# Designing an antibody against a Veillonella helix-turn-helix regulator

The target is a helix-turn-helix transcriptional regulator from Veillonella, or possibly one domain of it.

Target sequence: MKKHAKLKGLRNQCDLSQKKVGEQLGITAQAYNSKENGKTQFTYSECLVIRDMLAERLGTTLTIDELFA

Starting antibody Fv: VH: EVQLVESGGGLVQPGGSLRLSCATSGYTDDGYAMHWMRQAPGKGLEWVAGIALSNLKTSYADSVKGRFTISVDKSKNTLYLQMNSLRAEDTAVYYCARPGYPVLGEGSYIRDVWGQGTLVTVSS VL: DIQMTQSPSSLSASVGDRVTITCRASQDIEGTLNWYQQKPGKAPKLLIYYADNLQSGVPSRFSGSGSGTDYTLTISSLQPEDFATYYCQQRLDWILTFGAGTKVEIK

Folding the sequences together gives this model.
Amino acid sequence: MKKHAKLKGLRNQCDLSQKKVGEQLGITAQAYNSKENGKTQFTYSECLVIRDMLAERLGTTLTIDELFA
Amino acid sequence: EVQLVESGGGLVQPGGSLRLSCATSGYTDDGYAMHWMRQAPGKGLEWVAGIALSNLKTSYADSVKGRFTISVDKSKNTLYLQMNSLRAEDTAVYYCARPGYPVLGEGSYIRDVWGQGTLVTVSS
Amino acid sequence: DIQMTQSPSSLSASVGDRVTITCRASQDIEGTLNWYQQKPGKAPKLLIYYADNLQSGVPSRFSGSGSGTDYTLTISSLQPEDFATYYCQQRLDWILTFGAGTKVEIK
Repeated sequence: MKKHAKLKGLRNQCDLSQKKVGEQLGITAQAYNSKENGKTQFTYSECLVIRDMLAERLGTTLTIDELFA
Repeated sequence: EVQLVESGGGLVQPGGSLRLSCATSGYTDDGYAMHWMRQAPGKGLEWVAGIALSNLKTSYADSVKGRFTISVDKSKNTLYLQMNSLRAEDTAVYYCARPGYPVLGEGSYIRDVWGQGTLVTVSS
Repeated sequence: DIQMTQSPSSLSASVGDRVTITCRASQDIEGTLNWYQQKPGKAPKLLIYYADNLQSGVPSRFSGSGSGTDYTLTISSLQPEDFATYYCQQRLDWILTFGAGTKVEIK
């Protein structure tokens, strides 16, 4: 499974914990950690939510491919 | 409960200035963007400006660049739009907004929050 | 910037009619398309988010569909309270872009 290093970097840049993102996805911090580290997959809906969350917080445009590909 | 209330609209001559305020209540998450939209009488919605609250990065529609400034005073929970060099085409109802986003797992959506709008009229 | 082309600009319909409004983006927006309803003198109200998800409290006669560049709002049986102006909005990029709107009027 592919680790999502750019996602992790941008999440940390926004000062967002894995718990905080997990809350927005309706999952636990541990479940989010597994997805971010490539042990399990994000759903497409989760990718959209995360992309929009990060884009709004950073004031920039982000793509699914750059975060999750 | 998040509420947004705009103020500062009014009648102004071309070339004049106004500052719009948007008071926010019930919401203190400084990570999300806030935006100004406008709607000219009988016309569609137009995005004007946005500010990302986590890093204060701003962006503007081309039609207002160099004339309008978006800012926030976090201590007052207030978003501002300073409008300079106003033109007739700036006549509109101005809305402040926090766009909504989905929260998965509960089938809910963090609500779009829009103010009721404030009218700016620019005429001779 | 992403351009949103909305059609038609207006339509006349009767209560009970099926209404279809379309929105085309200048590039693939990956389903990040919202639909808003606006009544005179009011702020816009969200109906549909991410192309096909119904906002809580919105009647089931509203539905959305589409992907890539082409999106559709459908009202299956128009009701008196549905006469309003409808806007699509993309949120793929941070610079939010609305369609020009579709005014739905009583025939």

The site is mostly helical. The starting antibody meets the target around Q24 and L25, along the helical stretch from S45 to L58, and at the loop from G59 to T61.

Binder residues are marked HC (heavy chain) or LC (light chain) and numbered sequentially along each chain; unmarked residues belong to the target. Each design is made from, and compared with, the best so far, called the incumbent. All structures and changes in binding are predictions, not measurements.

## 1. HC A33T

HC A33, in CDR-H1, packs against E56 and becomes threonine. Predicted binding is weaker, and the starting design remains the incumbent. No reliable pose emerges, but a branched side chain may be too bulky this close to the helix.

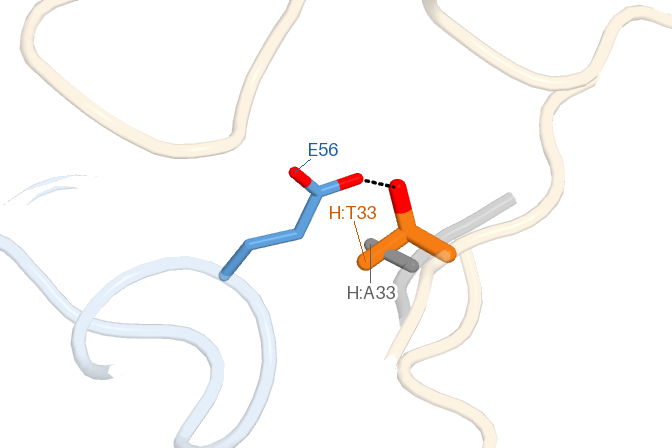
HC A33T beside E56, with the old side chain in gray, the new one in orange and target residues in blue. Throughout, dashed lines are the polar contacts of just the one model drawn; only those that persist from model to model count as bonds in the text.

## 2. HC Y101L, LC Y50F, LC R91I

HC Y101 rests on Q24, LC Y50 packs on L48 and hydrogen-bonds to D52, and LC R91 forms a salt bridge with E56. Replacing all three is expected to hurt badly. The model cannot place this variant with confidence. Losing polar partners for both D52 and E56 is a plausible cause.

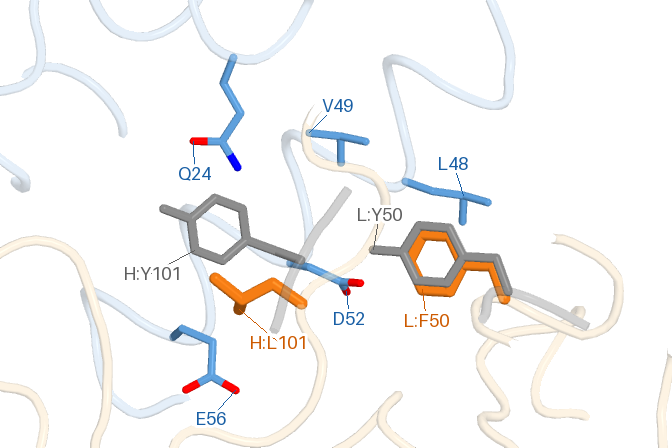
HC Y101L and LC Y50F, overlaid on the earlier pose, near Q24, L48, D52 and E56.

## 3. HC G31P, HC K57R, LC Y50K

HC G31 grazes R57, HC K57 hydrogen-bonds to the G59 backbone, and LC Y50 contacts L48 and D52. The design ranks far lower. Its pose is uncertain, so we can only suspect that proline strains CDR-H1 or that lysine poorly replaces a ring against L48.

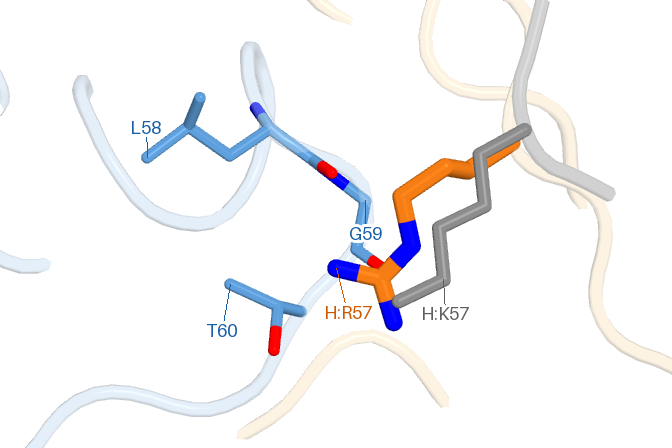
HC K57R, overlaid on the earlier pose, near L58, G59 and T60.

## 4. HC G31A, LC Y50D

Here alanine replaces the glycine at the edge of R57, and aspartate replaces the tyrosine bonded to D52. Predicted binding is much weaker, with no dependable pose. Aspartate would face another acid and cover little of L48, although the HC mutation may also contribute.

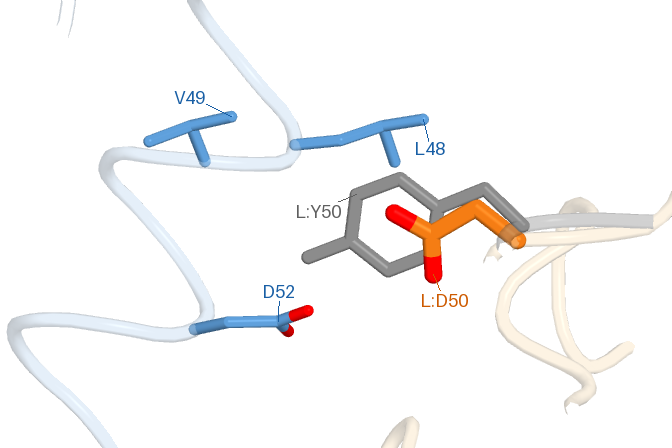
LC Y50D, overlaid on the earlier pose, near L48, V49 and D52.

## 5. HC Y101A, LC E30F, LC T32D

HC Y101 packs on Q24, LC E30 pairs with R51, and LC T32 just brushes R51. Together the mutations are expected to reduce affinity. The binding geometry is unresolved; lost packing at Q24 and an added acid near D52 are possible reasons.

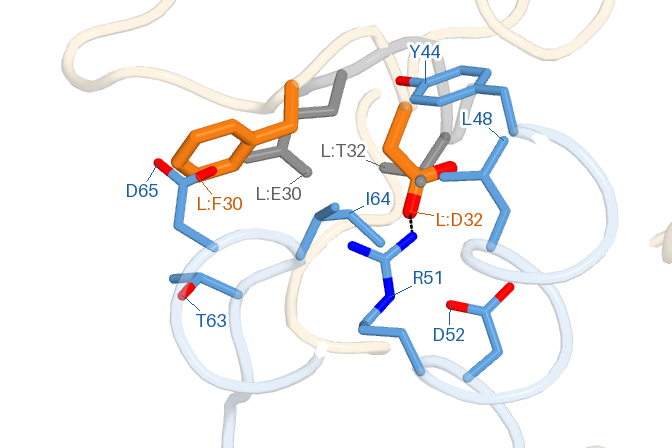
LC E30F and LC T32D near Y44, L48, R51, D52 and D65.

## 6. HC G31A, HC N55D, HC L104A

HC G31 lies at the edge of R57, while HC N55 packs on L58 and bonds to its backbone. HC L104, in CDR-H3, packs on L25, S45, E46 and V49 and makes backbone hydrogen bonds with Q24 and G26. This combination ranks far lower and yields no trustworthy pose. Alanine would remove most of the leucine's packing, and aspartate cannot donate a hydrogen bond as asparagine can.

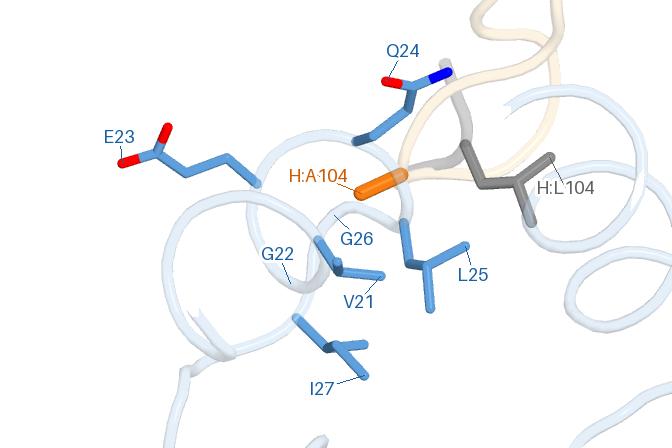
HC L104A, overlaid on the earlier pose, near Q24, L25 and G26.

## 7. HC P102Y, HC L104Y, LC R91N

HC P102 sits on V49, HC L104 nestles between L25 and V49, and LC R91 pairs with E56. A large drop in affinity is predicted. With no credible pose, the cause stays open: two tyrosines may crowd CDR-H3, and asparagine cannot keep the salt bridge.

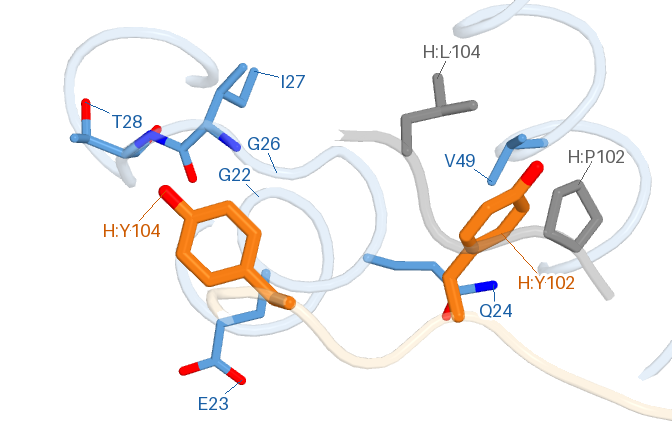
HC L104Y and HC P102Y, overlaid on the earlier pose, near Q24, G26 and V49.

## 8. HC S54D, HC P99N, HC L104A

HC S54 hydrogen-bonds to the R57 backbone, HC P99 lightly touches E56, and HC L104 packs around L25. Predicted binding is again much weaker, and the pose is unreliable. HC L104A is shared with design 6, which casts suspicion on it without isolating it.

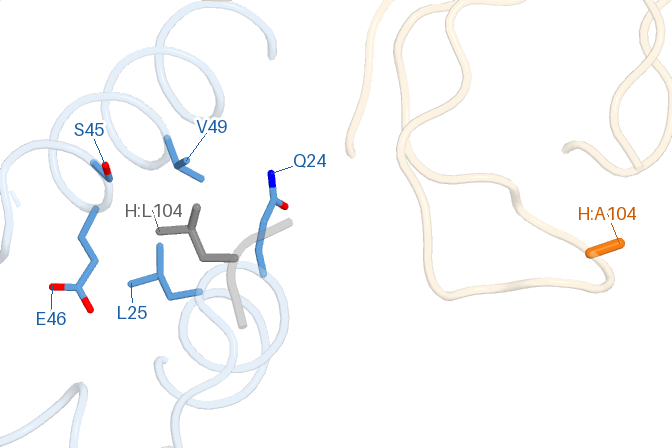
HC L104A, overlaid on the earlier pose, near L25, S45, E46 and V49.

## 9. HC V103N, LC D93S

HC V103 packs on Q24, and LC D93 on T61. The pair is expected to enhance affinity, and this design becomes the incumbent. HC N103 only skims E23 and Q24, and LC S93 hardly reaches T61, so the contacts do not explain the gain.

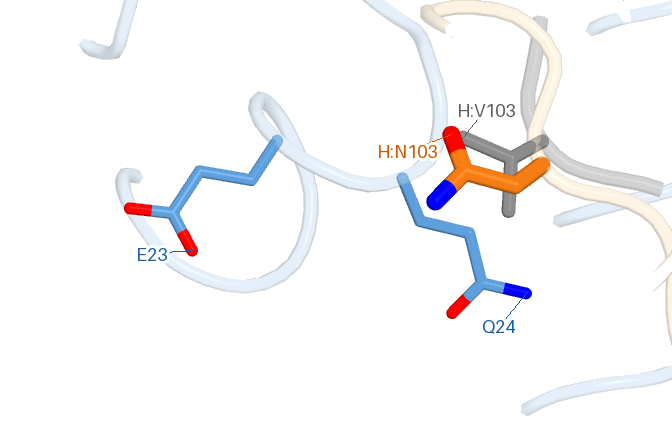
HC V103N beside E23 and Q24.

## 10. HC S54R, HC G105S, LC Y50H

HC S54 bonds to the R57 backbone, HC G105 skims E23 through G26, and LC Y50 packs and hydrogen-bonds at both L48 and D52. Predicted binding is stronger, and all three mutations are carried forward.

HC R54 reaches a new patch, packing on C14 and D15, bonding to the C14 backbone and forming a salt bridge with D15. LC H50 keeps the L48 packing and the D52 hydrogen bond, while HC S105 touches only lightly. Elsewhere, HC P102 gains D52, and LC E30 gains Y44 and T63. The arginine's reach is an attractive explanation, but the credit belongs to the set.

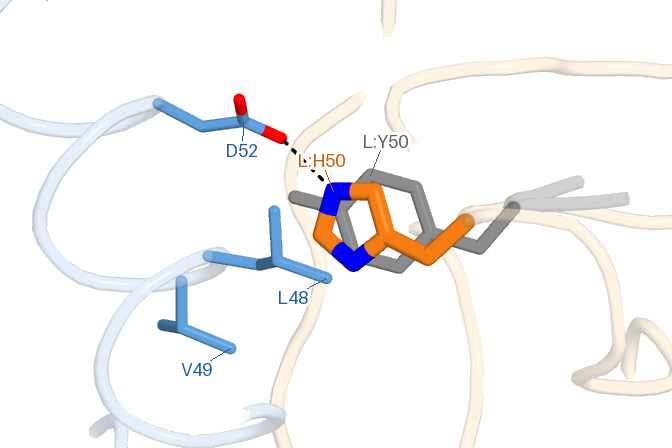
LC Y50H beside L48, V49 and D52.

## 11. HC R54I, HC L104V

HC R54 engages C14 and D15, and HC L104 packs on L25, S45, E46 and V49. The design ranks lower, so design 10 stands. HC I54 packs on C14 and R57 but has no salt bridge. HC V104 keeps its backbone bond to Q24 yet packs only on L25, and HC A33 loses a backbone bond to E56. Both replacements seem too short for the original contacts.

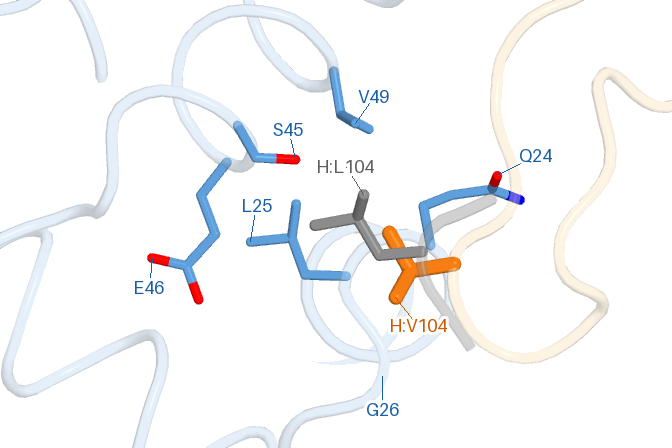
HC L104V near Q24, L25, S45, E46 and V49.

## 12. LC E30I

LC E30 now packs on T63 and I64, bonds to the I64 backbone, and uses its own backbone to bond to Y44. With isoleucine, predicted binding is essentially unchanged, and the incumbent stays. LC I30 keeps the Y44 bond and packs on L48 and I64. New hydrophobic contact may offset the lost hydrogen bond, and the charge appears dispensable.

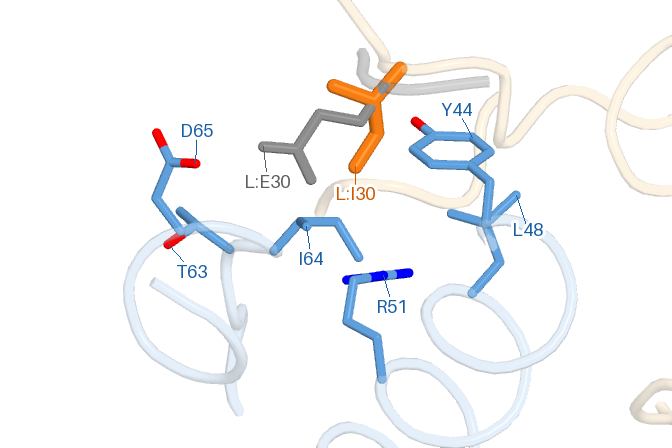
LC E30I near Y44, L48, T63 and I64.

## 13. HC L104Y, LC H50L, LC R91E

HC L104 packs around L25, LC H50 contacts L48 and D52, and LC R91 bonds to R51 through its backbone and pairs with E56. These mutations are expected to reduce affinity sharply, and no convincing pose is found. Glutamate would probably repel E56, leucine cannot hydrogen-bond to D52, and tyrosine may not fit the space HC L104 fills.

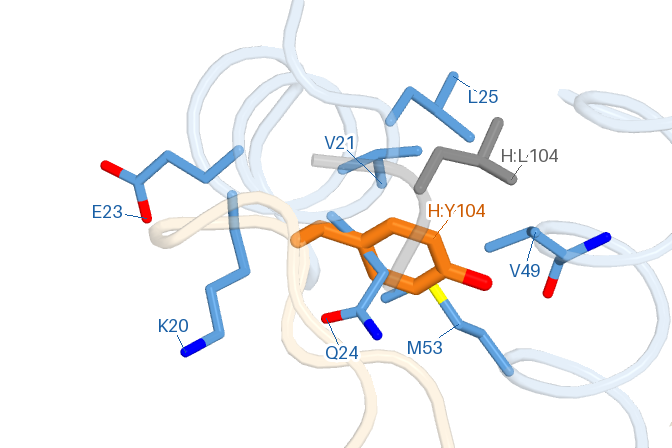
HC L104Y, overlaid on the earlier pose, near Q24, L25, V49 and M53.

## 14. LC T32L

LC T32, in CDR-L1, packs on R51. Leucine is expected to help, and it enters the incumbent. LC L32 keeps R51 and adds L48; LC E30 gains a bond to the D65 backbone, while HC P102 loses D52. This single mutation earns the credit, probably because a longer nonpolar side chain covers both L48 and the aliphatic stem of R51.

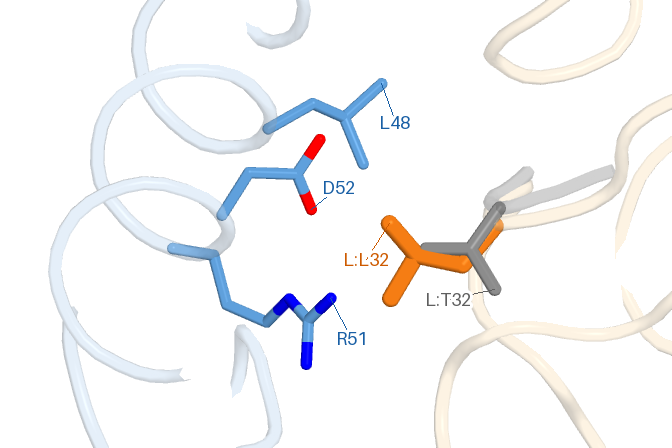
LC T32L beside L48, R51 and D52.

## 15. HC S108G, HC D112S, LC E30Y

HC S108 and HC D112 make no lasting target contact. LC E30 touches Y44, T63 and I64 and bonds to the D65 backbone, close to that residue's like charge. The design ranks higher and takes over as incumbent.

LC Y30 keeps the Y44 bond, packs on T63, I64 and D65, and hydrogen-bonds to D65. LC H50 gains V49 and LC L92 gains T61, though LC R91 now lies near the positive R51. Trading repulsion at D65 for a hydrogen bond plausibly helps. The two HC positions remain out of contact but could influence the shape of CDR-H3.

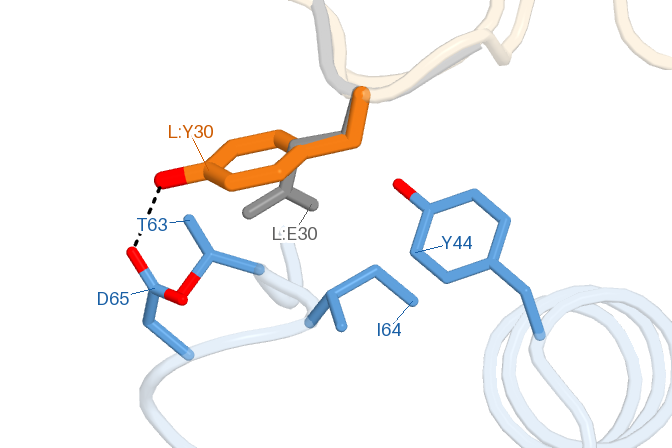
LC E30Y near Y44, T63, I64 and D65.

## 16. LC L32E, LC L92V, LC S93G

LC L32 packs on L48 and R51. LC L92 packs on T61 and T63 and bonds to R51 through its backbone, while LC S93 grazes T61. Predicted binding is much weaker, and design 15 is kept.

LC E32 forms a salt bridge with R51, but gives up L48 and sits near the acidic D52. LC V92 loses steady contact, and LC G93 only brushes A55 and T60. HC Y101 loses D52 and M53, though CDR-H1 gains packing on E56. The new salt bridge apparently cannot repay the repulsion and lost packing.

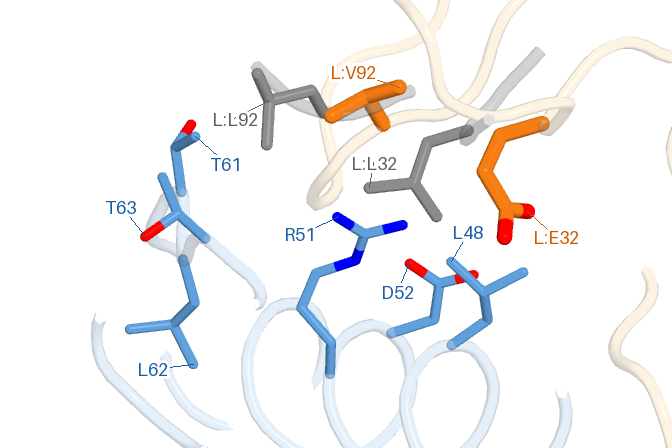
LC L32E and LC L92V near L48, R51, D52, T61 and T63.

## 17. HC A33R, HC K57H, LC Y30M

The HC A33 backbone bonds to E56, HC K57 rests on G59, and LC Y30 contacts Y44 and T63 through D65. The variant ranks far lower and cannot be positioned reliably. Arginine might seem a natural partner for E56, but, as with threonine in design 1, there may be no room. The other mutations could share the blame.

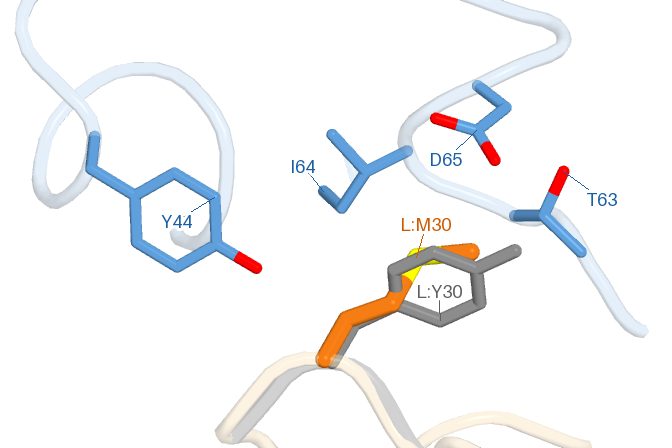
LC Y30M, overlaid on the earlier pose, near Y44, T63, I64 and D65.

## 18. HC Y101K, HC S105G, LC Y30H

HC Y101 now packs on Q24, D52, M53 and E56 and hydrogen-bonds to R57. HC S105 bonds to the E23 backbone, and LC Y30 bonds to D65. The combination is expected to hurt, and is not carried forward.

HC K101 loses the ring's packing and brings positive charge near R57. HC G105 merely skims its neighbours, and LC H30 retains only Y44 and I64. Each mutation gives up a hydrogen bond, so the cost may be shared.

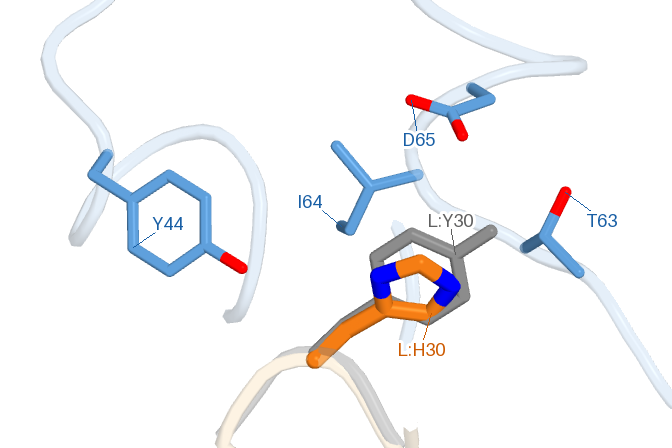
LC Y30H near Y44, T63, I64 and D65.

## The final design

Design 15 is the best overall, with a confidently modelled interface and predicted binding far stronger than at the start. It carries HC S54R, V103N, G105S, S108G and D112S, together with LC E30Y, T32L, Y50H and D93S.

Final sequence: VH: EVQLVESGGGLVQPGGSLRLSCATSGYTDDGYAMHWMRQAPGKGLEWVAGIALRNLKTSYADSVKGRFTISVDKSKNTLYLQMNSLRAEDTAVYYCARPGYPNLSEGGYIRSVWGQGTLVTVSS VL: DIQMTQSPSSLSASVGDRVTITCRASQDIYGLLNWYQQKPGKAPKLLIYHADNLQSGVPSRFSGSGSGTDYTLTISSLQPEDFATYYCQQRLSWILTFGAGTKVEIK

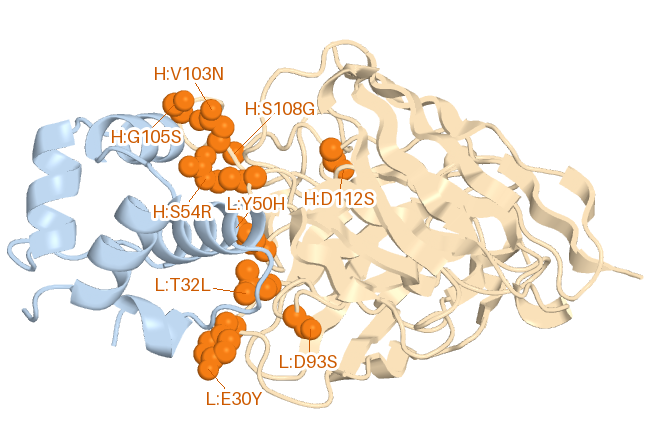
The whole final complex, with the target in pale blue, the binder in pale orange and side chains that differ from the start as orange spheres.

## What this target wants from a binder

The predictions favor well-fitted packing on the helices, with polar partners for the target's acids. In CDR-H3, they favor HC L104 against L25 and V49, and the HC Y101 ring spanning Q24, D52, M53 and E56. For the acids, they favor HC R54 at D15, LC R91 at D52 and E56, a hydrogen-bonding ring such as LC H50 at D52, and LC Y30 at D65. LC L92 and LC W94 cover the region from G59 to T63.

Single mutations give the clearest guidance: keep HC A33 small, prefer leucine at LC 32 against L48 and R51, and do not count on needing a charge at LC 30. The other preferences rest on contacts and combined mutations, so they are less certain. They argue against acids at LC 32, 50 or 91, against lysine at HC 101 near R57, and against either shrinking or enlarging HC L104.